# A Nanobody Against Stage 0 Sporulation Protein F

The target was Stage 0 sporulation protein F from Virgibacillus, possibly represented here by one domain.

Target sequence: MAGRILIVDDQPGIRMLLTDVLADQGYEVITAQTGTEALEKIRMENFHLIILDYQLPLLSGKEILHKLEEEQFEIPAILMSGLVENIKRKEINYQYLKEVLGKPFSIHKVIELVAQIVSD

Starting nanobody sequence: EVQLVESGGGLVQAGGSLRLSCAASGSISSYIISRWYRQAPGKQRELVASIYFDGYTRYVDSVKGRFTISRDNAENTLYLQMNSLKPEDTAVYYCWDLDLGGGVYKYWGQGTQVTVSS

This is the structural model for those sequences.
Amino acid sequence: MAGRILIVDDQPGIRMLLTDVLADQGYEVITAQTGTEALEKIRMENFHLIILDYQLPLLSGKEILHKLEEEQFEIPAILMSGLVENIKRKEINYQYLKEVLGKPFSIHKVIELVAQIVSD
Amino acid sequence: EVQLVESGGGLVQAGGSLRLSCAASGSISSYIISRWYRQAPGKQRELVASIYFDGYTRYVDSVKGRFTISRDNAENTLYLQMNSLKPEDTAVYYCWDLDLGGGVYKYWGQGTQVTVSS
């Protein structure tokens, strides 16, 4: 078992794409559609990596990471950000944020990045 | 509504080649994952190859180096080039599309028979 990954995105196409790619690589993939759902799962389960979108209904990806920092979680995170958002790592208050990944992203880069983070 | 139609199957000698095509009728977005599956007699349908919208490809180990998946987006056509064919490649081959451009839509082809004789 390579690892257990939580994907947080309100777009079903993105959830299915990332699930397909990462499950094919041998990861156990769990999904959430909202920030609230994501936080519930993070508090109740163990994950090796969280990949979350910046644009989420109700609670943004930035706000989720801030809550994880406040609650002293140590789970590696990748934040997905669109071109318009142009979010930089230094703007995010979460010490375990590993990368801000731009959309559209390369599938090859996602595979490499996840393998690097989960193997650490 | 999208319909997928496979072609290019047939009878071929071991060591030979075939090129399968899968033509899509209807509008498919640029956010697509395409696959070839196969089902041998008495076995479950298995994944053979995948191609993603950015050109990234994956293959099952048994066909790696022998099969090449590709897609012509201008023609809405998926291909499987099958070289160095073996009797164990005998199966009905199915194309599959997952269109993510406006929702999540899955489409299957009807299948095309590939028979490899020794």
């Amino acid at each position: 078992m390579a690892g257990r990954i939580l994907i947080v995105d309100d777009q079903p196409g993105i959830r299915m794409l990332l699930t397909d790619v990462l499950a094919d690589q041998g990861y156990e993939v769990i999904t959430a559609q909202t920030g609230t759902e994501a936080l519930e799962k993070i508090r109740m389960e163990n994950f090796h990596l969280i990949i979350l979108d910046y644009q989420l209904p109700l609670l943004s990806g930035k706000e989720i990471l801030h809550k994880l920092e406040e609650e002293q979680f140590e789970i590696p995170a990748i934040l997905m950000s669109g071109l318009v958002e142009n979010i930089k790592r230094k703007e995010i208050n979460y010490q375990y944020l590993k990368e801000v990944l731009g959309k559209p992203f390369s599938i090859h880069k996602v595979i490499e990045l996840v393998a690097q983070i989960v193997s650490d | 509504e999208v319909q997928l139609v496979e072609s290019g199957g047939g009878l071929v000698q071991a060591g030979g080649s075939l090129r399968l095509s899968c033509a899509a009728s209807g509008s498919i977005s640029s956010y697509i994952i395409s696959r070839w599956y196969r089902q041998a007699p008495g076995k479950q349908r298995e994944l053979v190859a995948s191609i993603y919208f950015d050109g990234y490809t994956r293959y099952v180990d048994s066909v790696k180096g022998r099969f090449t998946i590709s897609r012509d987006n201008a023609e809405n056509t998926l291909y499987l080039q099958m070289n160095s064919l073996k009797p164990e490649d005998t199966a009905v081959y199915y194309c599959w599309d997952l269109d993510l451009g406006g929702g999540v839509y899955k489409y299957w082809g009807q299948g095309t028979q590939v028979t490899v004789s020794s």

The site on the target combined helical residues (P12, G13, I14, M16, L17, D20, V21, D24, Q25, I107, H108, I111) with loop residues (Q11, P104, F105, S106). Numbering runs sequentially along each chain, without an antibody scheme.

All structures and binding changes here were predicted by a model, and none was observed experimentally. Each trial mutated the nanobody's binding loops (CDRs) and was compared with the parent sequence, the best design up to that point. The starting nanobody could not be placed reliably on the target.

## Trial 1

Y52I in CDR2 was paired with L98M in CDR3; neither original residue had assignable contacts. The pair was computed to be unfavorable. Placement remained uncertain, leaving no structural explanation.

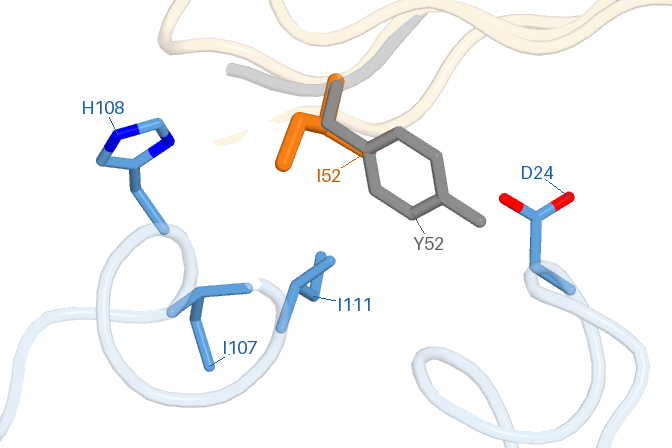
Y52I near target D24, I107, H108 and I111, with the old binder overlaid on the new pose (old side chain gray, new orange, target blue). Each close-up shows one of several predicted models, with close polar atoms joined by dashes; a bond that most other predictions lack is treated as absent in the text.

## Trial 2

F53Y added a hydroxyl to a CDR2 ring whose contacts were still undefined. It was computed to be favorable and entered the parent sequence. A reliable pose emerged, with Y53 against target L17 and I107 and hydrogen-bonded to the target's F105 backbone. The hydroxyl probably anchored a ring that already suited this nonpolar surface.

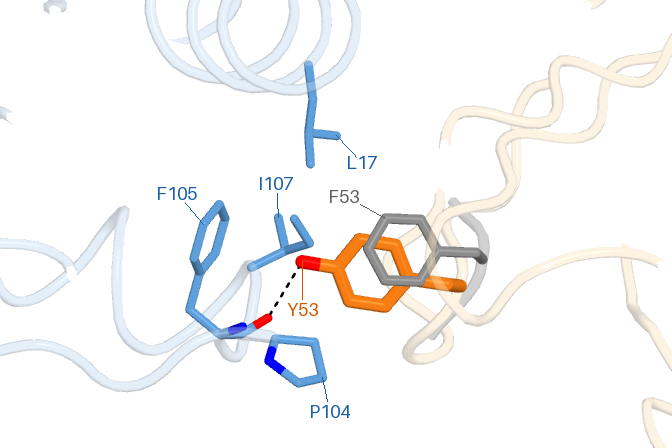
F53Y with target L17, P104, F105 and I107.

## Trial 3

I32F in CDR1 accompanied D99E and G102D in CDR3, all at positions without lasting target contact. The computed effect was favorable, and all three were carried forward.

F32 lay against target G13, I14 and L17, while E99 and D102 remained unengaged. Binder I33 gained target M16, binder Y56 gained target V21, and binder Y53 traded target I107 for P104; binder Y31 left target I14 and P104. The larger ring plausibly covered exposed nonpolar surface, although its contribution was not isolated.

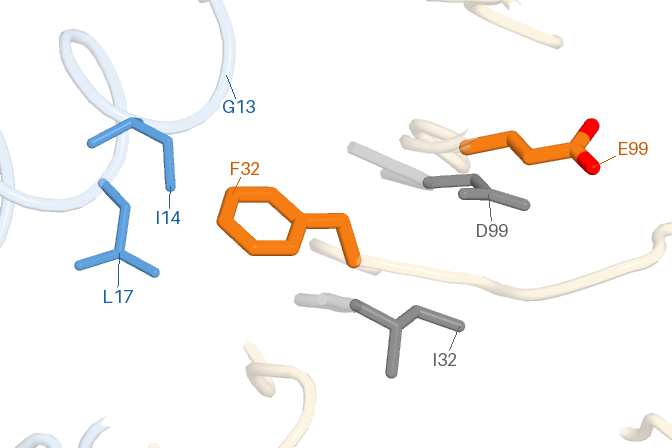
I32F and D99E with target G13, I14 and L17.

## Trial 4

R35K altered the CDR1 arginine that formed a salt bridge with target D20. This was computed to be strongly unfavorable. Lysine kept the bridge, but the pose shifted: binder F32 lost target G13, I14 and L17, despite new contacts elsewhere. Charge alone was apparently insufficient; arginine's reach and flat guanidinium group may have positioned the loop.

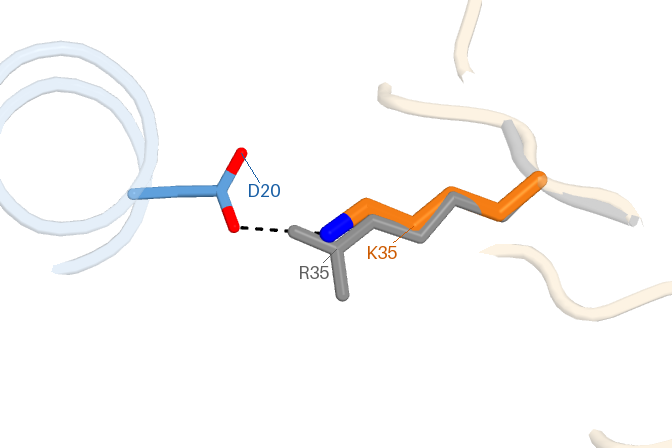
R35K with target D20, the old binder overlaid on the new pose.

## Trial 5

D54L, R58P and L98I came together. Binder D54 had touched target I107 and hydrogen-bonded to its backbone, R58 had contacted target D20 and formed a salt bridge with D24, and L98 had grazed target G13 and M16.

The set was computed to be highly unfavorable, and the pose became unreliable. Leucine's side chain cannot hydrogen-bond, and proline may have distorted CDR2.

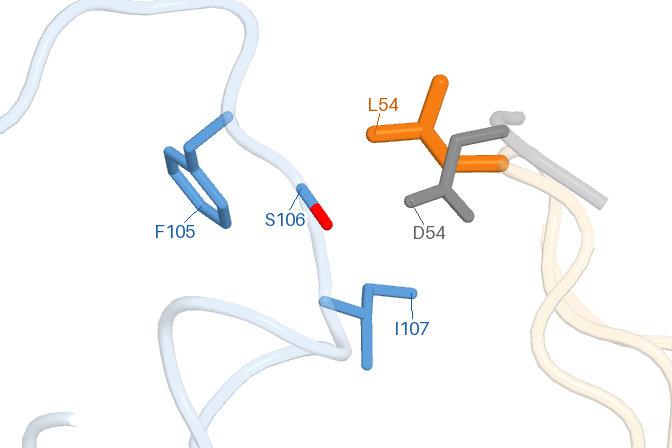
D54L with target F105, S106 and I107.

## Trial 6

This trial combined R35H, Y52I and Y53Q. Binder R35 had paired with target D20, Y52 had rested against target L17 and I107 while hydrogen-bonding to D20, and Y53 had met target L17, P104 and the F105 backbone.

The computation was strongly unfavorable, with no dependable placement. Removing both tyrosine rings and both polar partners of target D20 probably dismantled the core.

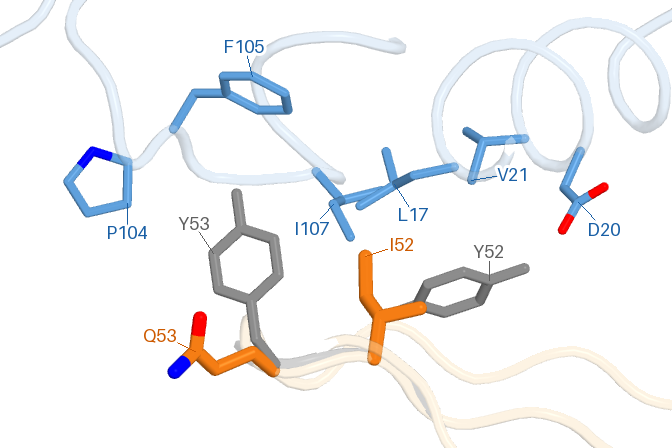
Y52I and Y53Q overlaid on the earlier pose, with target L17, D20, P104, F105 and I107.

## Trial 7

Y52Q and Y53F changed the tyrosines flanking target L17, while L100K replaced a CDR3 leucine touching target I14. Together they were computed to be very unfavorable. No clear pose survived. Losing the ring at 52 or the hydroxyl at 53 could explain this, as could placing charge near nonpolar surface.

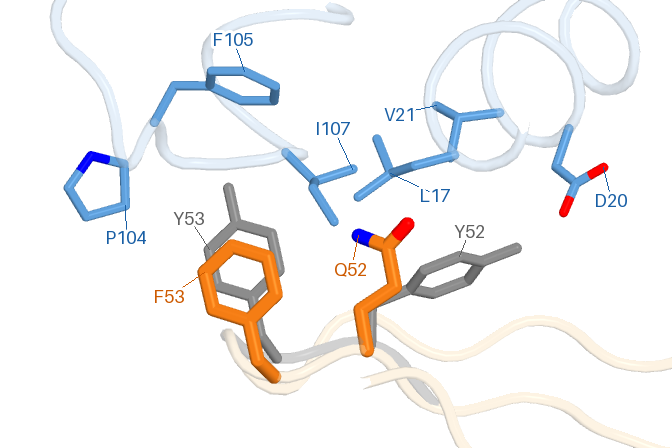
Y52Q and Y53F overlaid on the earlier pose, with target L17, D20, F105 and I107.

## Trial 8

F32L, R58K and K106Y were tested next. Binder F32 had covered target G13, I14 and L17, R58 had met target D20 and D24, and K106 had no lasting contact.

These mutations were computed to be unfavorable. L32 reached only target G13, K58 kept the salt bridge to target D24 but left D20, and Y106 stayed unengaged. Neighboring contacts also rearranged. Reduced coverage by the smaller leucine was one likely cost.

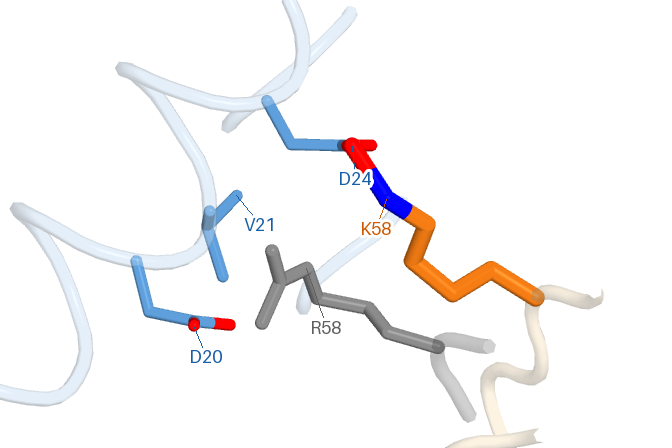
R58K with target D20, V21 and D24.

## Trial 9

Y53R and Y56N replaced two CDR2 tyrosines. Y53 had met target L17, P104 and F105, while Y56 had spanned target V21, I107, H108 and I111. A large unfavorable change was computed, and the pose was no longer trustworthy. Polar replacements were probably poor covers for this mostly hydrophobic surface.

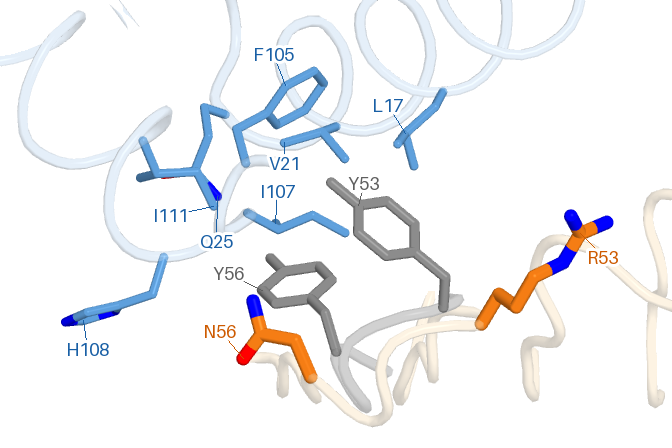
Y53R and Y56N with target L17, V21, F105, I107, H108 and I111.

## Trial 10

D54S shortened the residue bonded to the target's I107 backbone, and L98Y enlarged one that skimmed target G13 and M16. The pair was computed to be markedly unfavorable, leaving the binding mode unresolved. Serine may have been too short for the hydrogen bond, or tyrosine too bulky beside the helix.

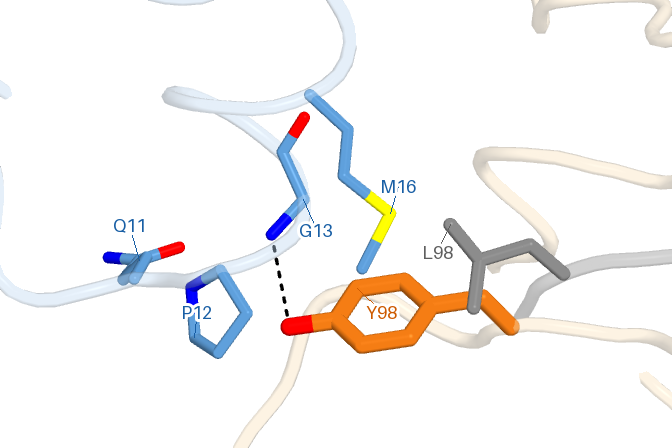
L98Y with target Q11, P12, G13 and M16.

## Trial 11

F32M, Y52H and D54W changed residues that had contacted target G13, I14 and L17; L17, D20 and I107; and I107, respectively. The computed result was strongly unfavorable, without a credible pose. Methionine and histidine may have covered the helix less well, and tryptophan could not mimic aspartate's small hydrogen-bond acceptor.

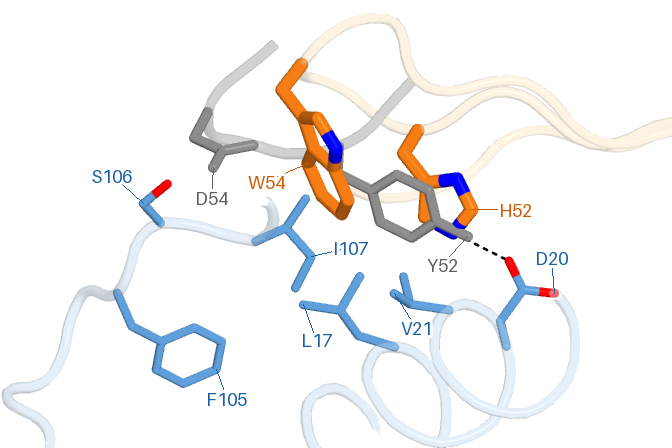
Y52H and D54W with target L17, D20, F105 and I107.

## Trial 12

V104L lengthened a CDR3 side chain touching target P12. It was computed to be essentially neutral and was not retained. Leucine made the same contact, suggesting that this edge of the site accepted either aliphatic residue.

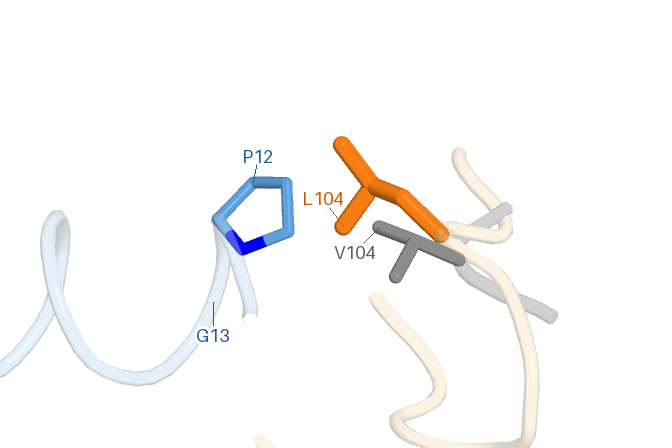
V104L with target P12 and G13.

## Trial 13

Y53D, Y56G and L100N replaced residues that had lain against target L17 and P104, the patch from V21 to I111, and I14, respectively. This combination was computed to be highly unfavorable. The nanobody adopted a different pose in which none of the new residues held a contact, probably because so much nonpolar bulk had gone.

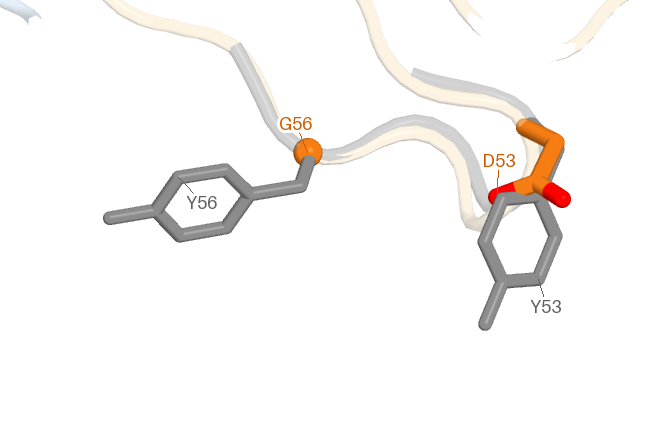
Y53D and Y56G, the old binder overlaid on the new pose, with no target residue close enough to draw.

## Trial 14

R58L replaced the arginine that touched target D20 and formed a salt bridge with D24, and L100G removed the side chain against target I14. The pair was computed to be strongly favorable and joined the parent sequence.

L58 lay against target D20, V21 and D24, while G100 had no persistent contact. Binder G101 gained a backbone-to-backbone hydrogen bond with target G13, binder R35 reached target M16, and binder Y52 settled against target D20. Leucine may have fitted the helix better than arginine, and glycine may have let CDR3 move closer, but their effects could not be separated.

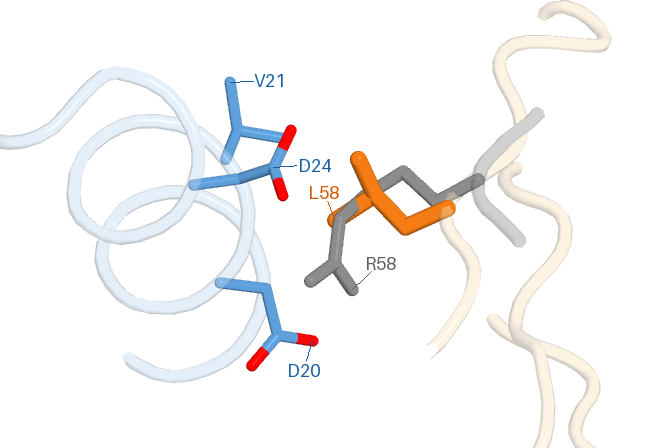
R58L with target D20, V21 and D24.

## Trial 15

Y52A removed the ring contacting target L17, D20 and I107, while Y53F removed the hydroxyl from the residue bonded to the target's F105 backbone. The outcome was computed to be very unfavorable. Placement became uncertain, consistent with both tyrosines providing polar anchors as well as nonpolar contact.

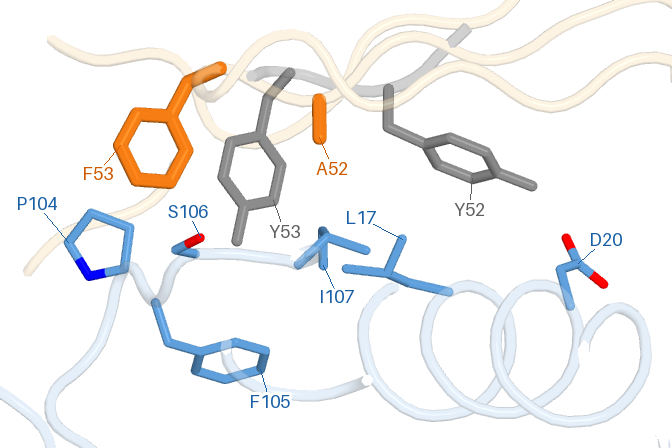
Y52A and Y53F with target L17, D20, P104, F105 and I107.

## Trial 16

I33P, Y52K and L58W were introduced together. Binder I33 had touched target M16 and L17, Y52 had met target L17, D20 and I107, and L58 had lined target D20, V21 and D24.

The change was computed to be strongly unfavorable, and no reliable pose remained. Proline could have strained CDR1, lysine brought charge to a partly hydrophobic spot, and tryptophan may have crowded the helix.

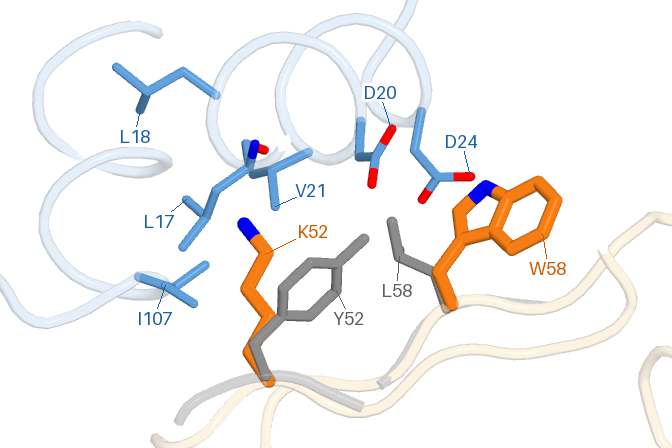
Y52K and L58W overlaid on the earlier pose, with target L17, D20, V21, D24 and I107.

## Trial 17

Y52K and D54N altered the residues hydrogen-bonded to target D20 and the target's I107 backbone, respectively. They were computed to be sharply unfavorable, with the pose undetermined. Any attraction between lysine and target D20 apparently failed to offset losing the ring, the aspartate's charge, or both.

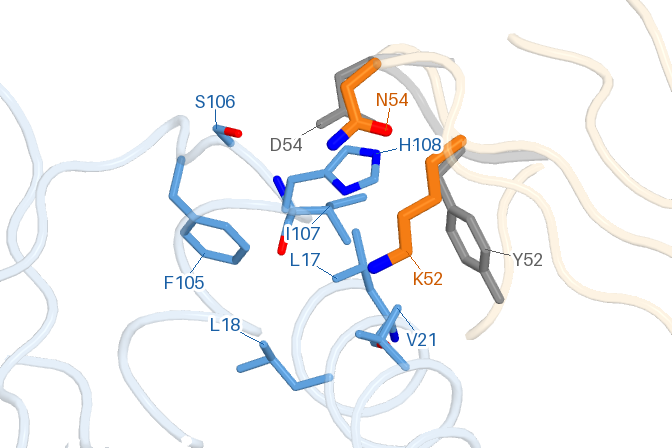
Y52K and D54N overlaid on the earlier pose, with target L17, V21, F105 and I107.

## Trial 18

This trial made L58G, L98P and G101D. Binder L58 had lined target D20, V21 and D24, L98 had brushed target G13, and G101 had bonded to the backbone of that same glycine.

The computed effect was heavily unfavorable, and the complex could not be modeled with confidence. Glycine offered no side chain at 58, while proline and aspartate may have disturbed the close approach of CDR3.

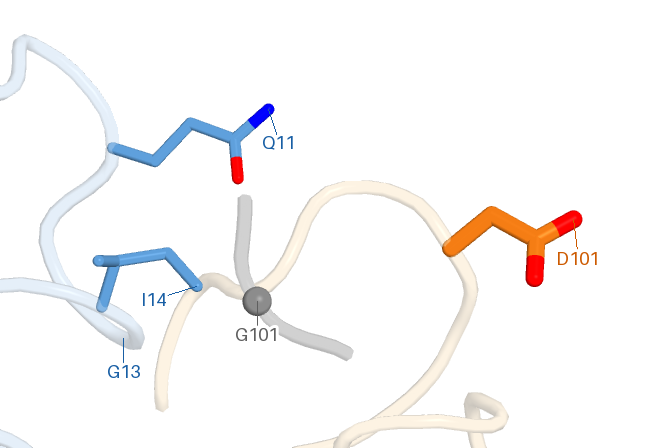
G101D overlaid on the earlier pose, with target Q11, G13 and I14.

## Trial 19

R35L replaced the arginine that touched target M16 and paired with target D20. It was computed to be strongly unfavorable. L35 only grazed target G13, and the pose shifted: binder F32 left target G13 and L17 for K103, P104 and F105, while binder I33 lost target M16. As lysine had also shifted the pose, arginine probably supplied both the charge and the shape needed here.

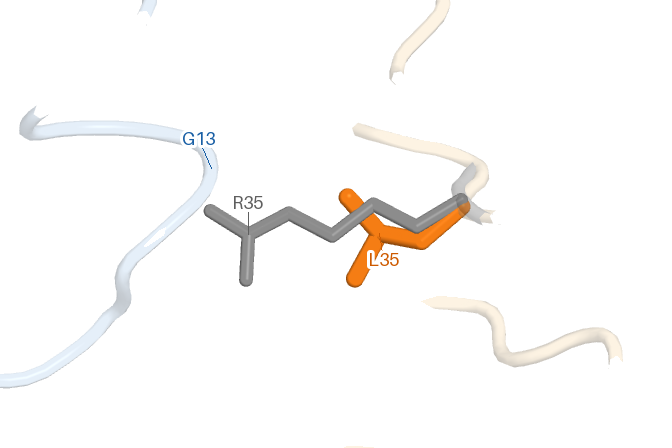
R35L with target G13, the old binder overlaid on the new pose.

## What the target wants from a binder

The best design came from trial 14 and carried I32F, F53Y, R58L, D99E, L100G and G102D. It had a confidently modeled interface and was computed to be far more favorable than the start.

Final sequence: EVQLVESGGGLVQAGGSLRLSCAASGSISSYFISRWYRQAPGKQRELVASIYYDGYTLYVDSVKGRFTISRDNAENTLYLQMNSLKPEDTAVYYCWDLEGGDGVYKYWGQGTQVTVSS

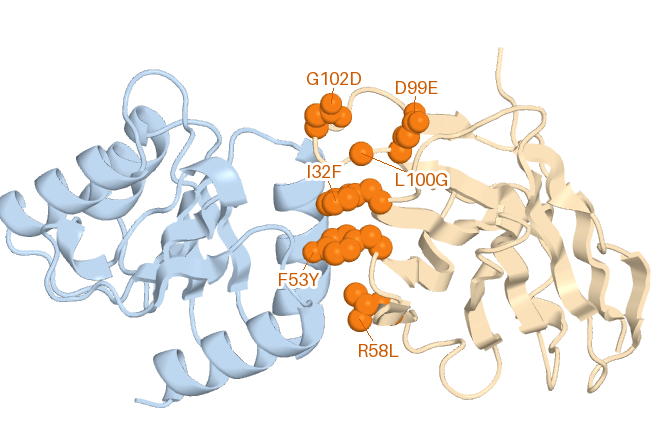
The final complex, with the target pale blue, the binder pale orange and side chains differing from the start as orange spheres.

The predictions favored nonpolar coverage around target L17, pinned by polar anchors. Binder F32 covered target G13, I14 and L17, while binder I33 and W96 met target M16. Binder Y56 spread its ring across target V21, I107, H108 and I111, and a medium-sized leucine at 58 suited the helix around target V21.

The clearest requirements, supported by single mutations, were arginine at 35 for target D20 and tyrosine at 53 for the target's F105 backbone. The favored design also used binder Y52 for target D20, binder D54 for the target's I107 backbone, and glycines at 100 and 101 where CDR3 approached target G13. These roles were less certain because those positions only changed alongside others.

The predictions argued against replacing binder R35, even with lysine, and against combinations that stripped the aromatic rings, removed binder D54 or introduced proline at the interface. Not every salt bridge needed keeping: the best design gave up the one to target D24.